# Editing a nanobody against a bacterial cysteine-rich CPCC domain-containing protein

Target, a cysteine-rich CPCC domain-containing protein: MPLHQCPCCDYFSLPTRGEYDICNVCFWEDNGIDVDEPDEYSGPNHMTLREGRQNFLQVGACHPNSVKHVMHVDDRLWLRYRGRTLKT

Starting nanobody, numbered sequentially: QVQLQESGGGLVQAGGSLRLSCKASGIKVSDYYMTWYRQAPGKERELVALISKHGKTRTVDSVKGRFTISRDNVQNTVYLEMNNLKPEDTAVYYCNAERIGSDDDYWGQGTQVTVSS

All structures and binding effects were predicted from computer-generated interfaces, not measured.

## Candidate 1: K53P/T57I

With K53P/T57I in CDR2, predicted affinity increased, and the pair became the baseline. K53 had grazed target H46, whereas P53 grazed target E29; position 57 made no lasting contact in either form. Binder I100 gained contact with target N45. Proline may have steadied the loop, but this candidate could not separate the two edits.

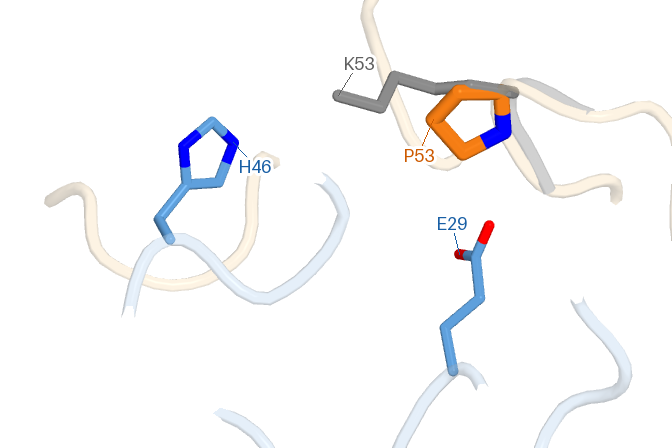
K53P beside target E29 and H46, with the old side chain gray, the new one orange and target residues blue. These views use one predicted model apiece and draw its polar contacts as dashes; the text goes by what most predictions agree on, which may be fewer bonds.

## Candidate 2: K56R

For the K56R variant, modelled binding deteriorated. Like lysine, arginine at this CDR2 position lay against target Y20, D21 and I22 and formed a salt bridge with D21. It added a hydrogen bond to the target E19 backbone, but binder I100 lost target N45. Keeping the charge was apparently not enough, and K56 stayed.

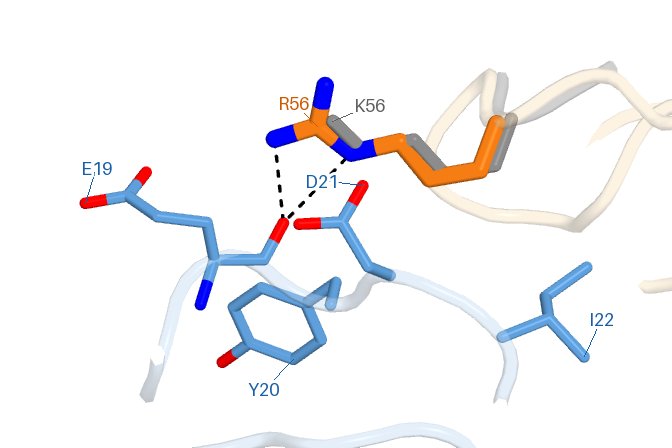
K56R with target E19, Y20, D21 and I22.

## Candidate 3: S102H

Once S102H was introduced in CDR3, the predicted interaction was about the same. Histidine kept the backbone hydrogen bond to target N65 and also reached target H46. That extra contact brought no evident benefit, so the baseline stood.

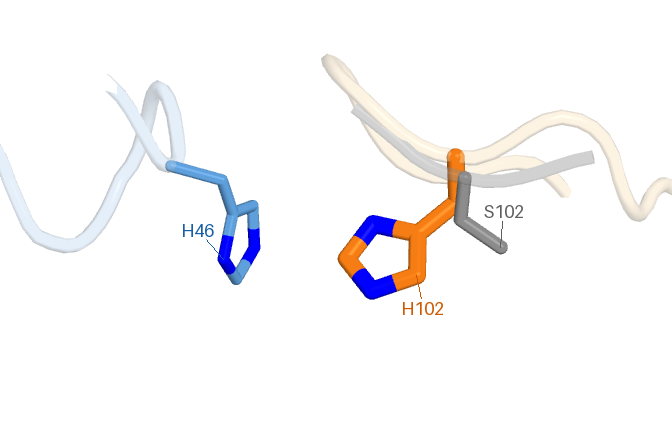
S102H next to target H46.

## Candidate 4: E98V/G101K

Swapping E98V/G101K into CDR3 gave a weaker predicted binder, which was dropped. E98 had formed a salt bridge with target K68 and a hydrogen bond with target H69; valine, capable of neither, only brushed them. G101 had skimmed target H63, while K101 rested against target H46.

Binder Y37 and D105 picked up target H69 and K68, respectively, and binder I100 lost target N45. Removing the glutamate plausibly hurt, though G101K may have contributed.

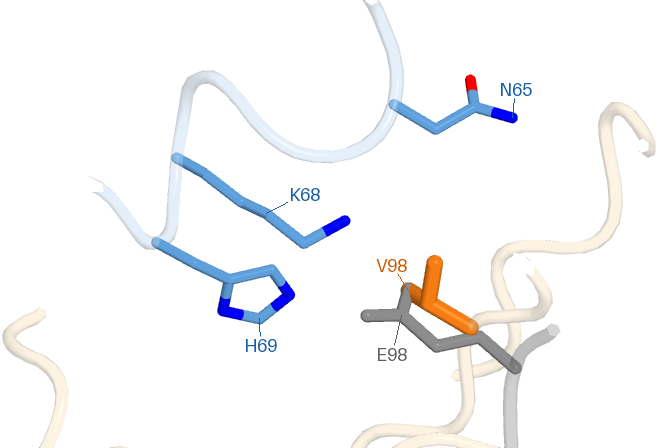
E98V with target N65, K68 and H69.

## Candidate 5: K56L/R58A

K56L/R58A seemed to hurt predicted binding severely and was discarded. The variant could not be placed reliably on the target, so its contacts were unknown. The edits removed two CDR2 charges: K56, which paired with target D21, and R58, which lay against target F27 and hydrogen-bonded to target N24 and the backbones of C23 and H69. Leucine and alanine side chains cannot supply such polar bonds.

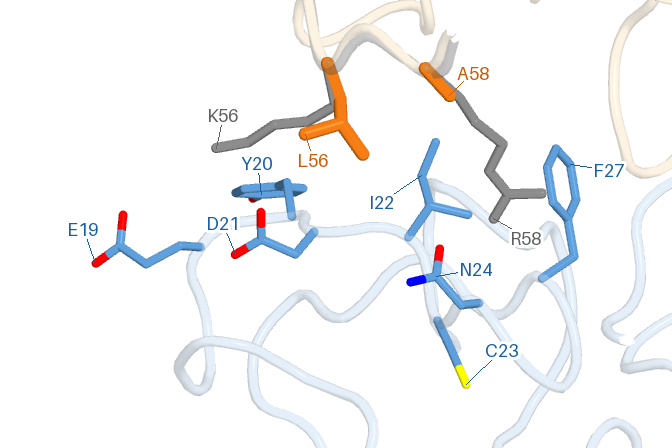
K56L/R58A laid onto the baseline pose, with target E19 through N24 and F27.

## Candidate 6: R99Q

Modelled in complex, the CDR3 variant R99Q appeared a much stronger binder and became the baseline, alongside K53P/T57I. Arginine had scarcely reached target H46. Glutamine settled against it, and neighboring binder I100 gained a backbone hydrogen bond to the same histidine. The shorter, neutral side chain may have let the loop sit closer.

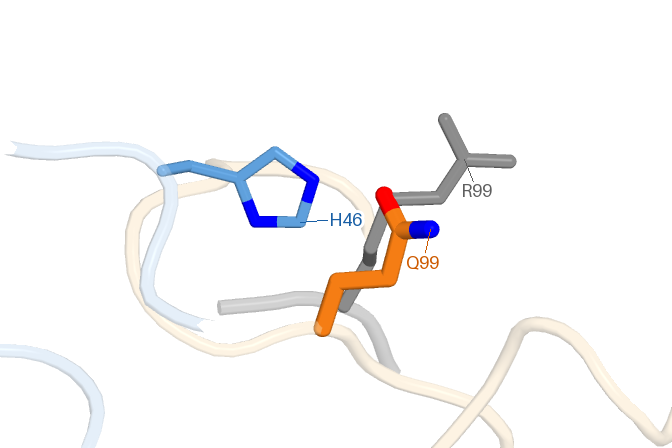
R99Q next to target H46.

## Candidate 7: K56S

With K56S, predicted affinity fell sharply, and the edit was rejected. Serine touched target I22 and hydrogen-bonded to the target Y20 backbone, but the D21 salt bridge disappeared. Binder Y33 and S52 lost target I22, and Q99 lost target H46; gains at binder R58 and I100 did not compensate. Together with K56R, this suggested that both the charge and the slender shape of lysine mattered.

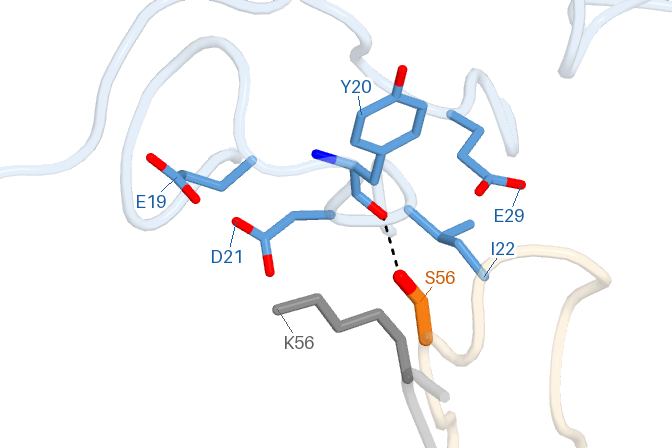
K56S with target E19, Y20, D21, I22 and E29.

## Candidate 8: I100M/D103F

For I100M/D103F in CDR3, computed binding deteriorated greatly, leaving the baseline in place. Methionine kept isoleucine's contacts with target F27 and N45 and reached H46 and C62, but the backbone hydrogen bond to H46 vanished. D103 had grazed target N65; phenylalanine spread across target H63, P64 and N65.

Binder D105 gained a salt bridge with target K68, while Q99 lost target H46. The bulkier pair may have shifted the loop, though neither edit was tested alone.

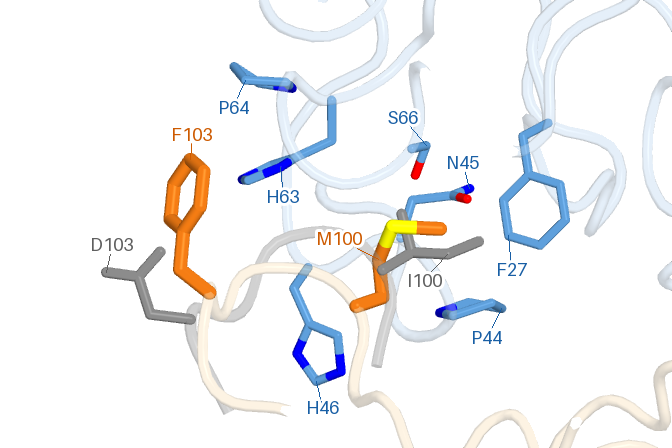
I100M/D103F with target F27, P44, N45, H46, H63, P64 and S66.

## Candidate 9: H54Y

Once H54Y was introduced in CDR2, the predicted interaction weakened greatly, so histidine stayed. It had rested against target Y20 and hydrogen-bonded to target E29. Tyrosine kept Y20 and reached target P44, but lost that bond.

Binder Y33 also lost target I22, and I100 lost its backbone bond to target H46, despite new contacts by binder R58 and I100. The larger ring seemed a poor substitute for histidine's well-placed nitrogen.

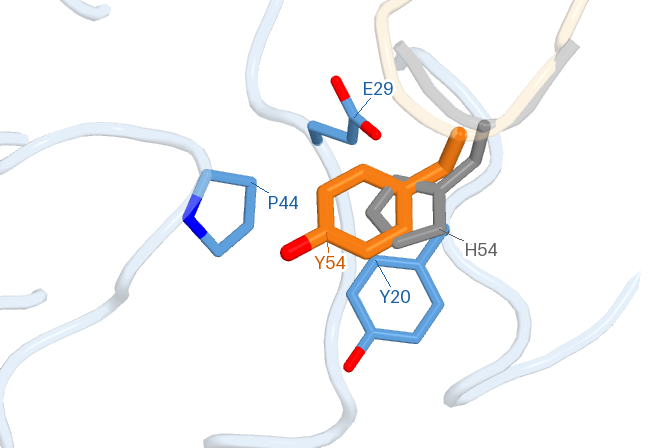
H54Y with target Y20, E29 and P44.

## Candidate 10: H54A

Swapping in H54A produced a far weaker predicted binder, also set aside. Alanine still touched target Y20 but could not hydrogen-bond to target E29, and binder K56 lost target I22. Larger and smaller replacements had now both lost the E29 bond, pointing to it as a likely cause.

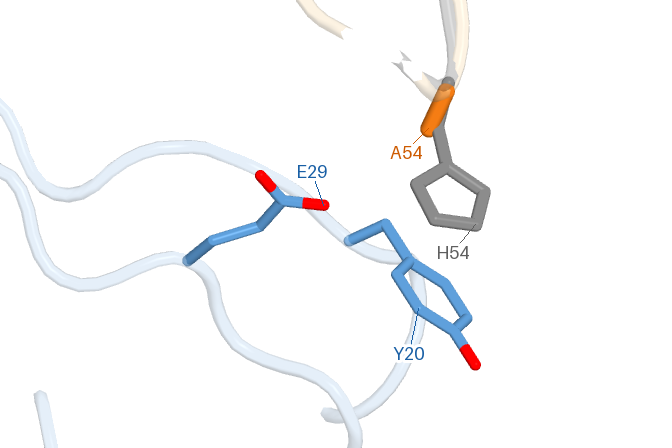
H54A with target Y20 and E29.

## Candidate 11: P53K

P53K, which restored the starting lysine, seemed very harmful to predicted binding, and proline was retained. Where proline had brushed target E29, lysine hydrogen-bonded to the target P44 backbone. Binder R58 and E98 also gained contacts, but K56 lost target I22 and I100 lost its backbone bond to target H46. With I57 unchanged, this isolated a benefit of proline, probably through loop shape rather than direct contact.

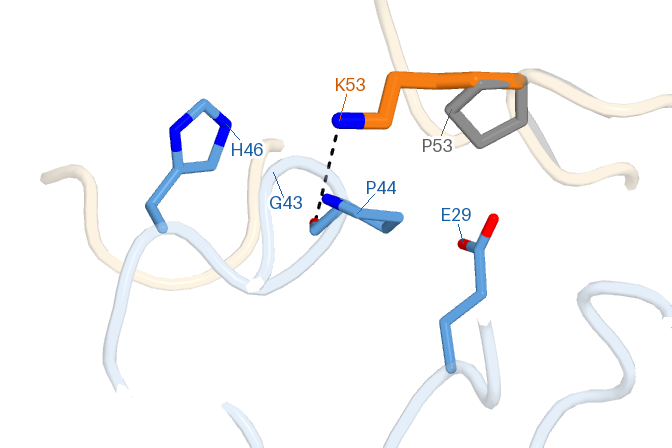
P53K with target E29, G43, P44 and H46.

## Candidate 12: H54D

In the model, H54D appeared a much weaker binder and was not kept. No dependable binding arrangement emerged, so new contacts could not be read. Aspartate would put a negative charge where histidine had bonded to acidic target E29, making repulsion a plausible explanation.

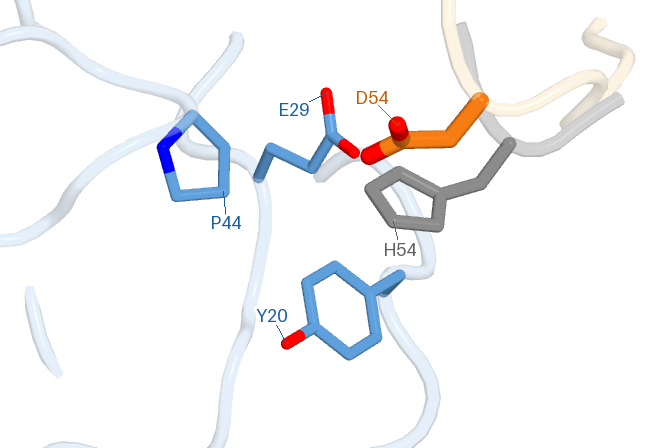
H54D with target Y20, E29 and P44.

## Candidate 13: S102T

With S102T, predicted affinity increased, and the edit joined K53P/T57I/R99Q in the baseline. Threonine preserved the backbone hydrogen bond to target N65 and added contact with target H46. Histidine had done both without benefit in an earlier baseline, so contacts alone did not explain the gain. Threonine's compact, branched shape may have suited the loop better.

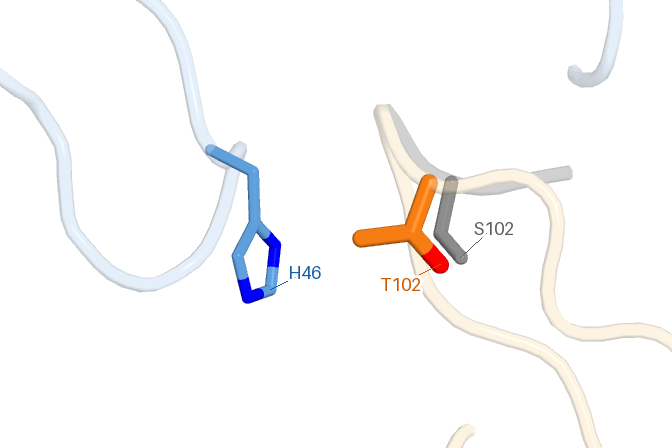
S102T next to target H46.

## Candidate 14: R58Q/I100A

For R58Q/I100A, modelled binding deteriorated sharply, and the pair was dropped. Glutamine kept arginine's hydrogen bond to target N24, but lost target F27 and the backbone bonds to C23 and H69. Alanine merely skimmed target P44, N45 and H46, giving up isoleucine's F27 contact and backbone bond to H46.

Binder D103 gained a hydrogen bond to target N65. Both shorter side chains left target F27 less covered, so either could have been responsible.

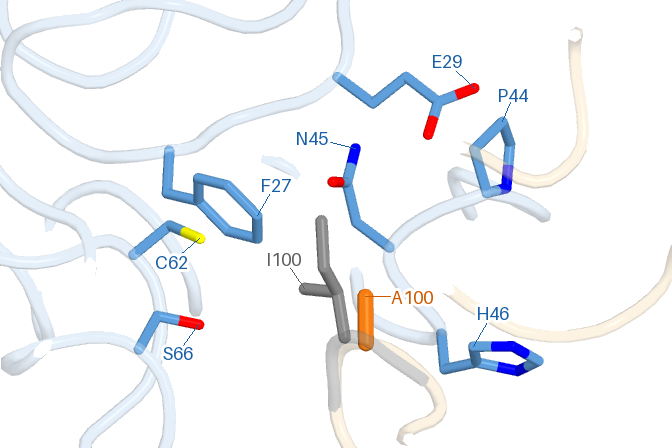
I100A with target F27, E29, P44, N45, H46, C62 and S66.

## Candidate 15: S52T

Once S52T was introduced in CDR2, the predicted interaction weakened, so serine stayed. Both residues touched target I22, but with threonine present, binder K56 no longer did. The added methyl group may have crowded this spot.

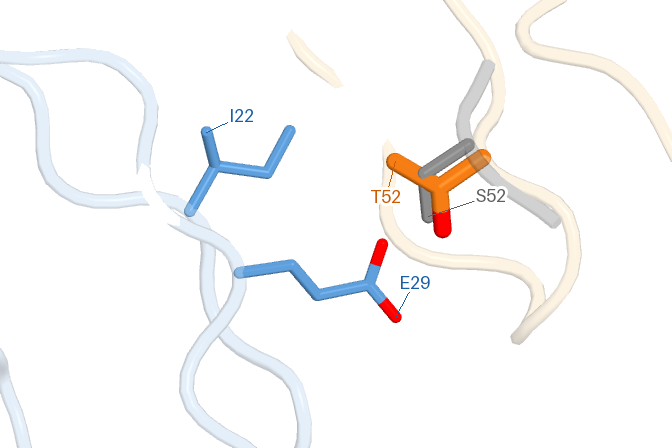
S52T with target I22 and E29.

## Candidate 16: H54Y/G101L

Swapping in H54Y/G101L gave a far weaker predicted binder, and the baseline held. Tyrosine again touched target Y20 and P44 without bonding to E29. Leucine leaned on target H46, where glycine had lightly bordered N45, H46, M47 and H63.

Binder Y33 traded target I22 for closer E29 contact, I100 traded target N45 for H63 and N65, and Q99 lost target H46. H54Y had been damaging alone, so the effect of G101L remained uncertain.

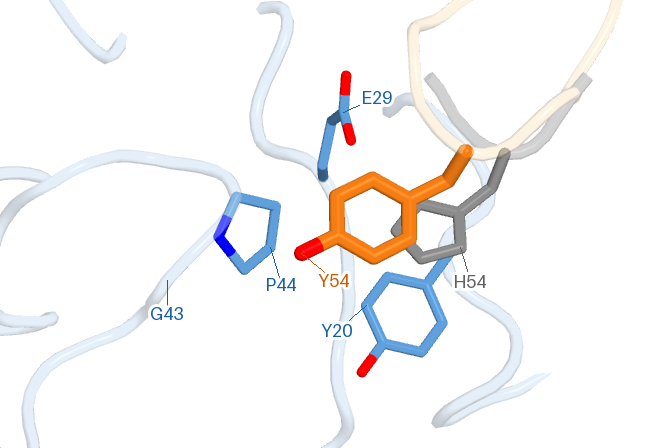
H54Y with target Y20, E29, G43 and P44.

## The final design

The best design carried K53P/T57I/R99Q/S102T. Its interface was modelled with confidence, and its predicted binding was far better than that of the starting nanobody.

Final sequence: QVQLQESGGGLVQAGGSLRLSCKASGIKVSDYYMTWYRQAPGKERELVALISPHGKIRTVDSVKGRFTISRDNVQNTVYLEMNNLKPEDTAVYYCNAEQIGTDDDYWGQGTQVTVSS

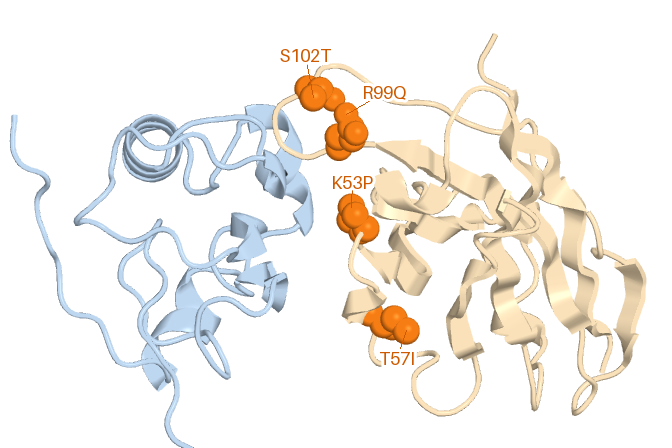
The final complex, with the target pale blue, the binder pale orange and side chains changed from the start shown as orange spheres.

## What the predictions favored

Along the target's strands, the predictions favored precise polar partners: binder H54 for target E29 and Y20, and lysine at binder 56 for target D21. A small S52 suited target I22, and P53 probably shaped the loop. Binder Y33, L50, R58 and I100 covered target F27, with Y33 also bonding to target E29 and R58 to target C23, N24 and H69.

In CDR3, they favored neutral Q99 and compact T102 against target H46, with backbone bonds from binder I100 to H46 and from T102 to target N65. Acidic binder E98 complemented target K68 and H69. Support for R58, E98, I100 and G101 came only from paired edits, and I57 was never isolated.

The predictions argued against replacing binder H54 or K56, enlarging S52, or reverting P53. Added bulk that gained contacts while displacing existing hydrogen bonds was also best avoided.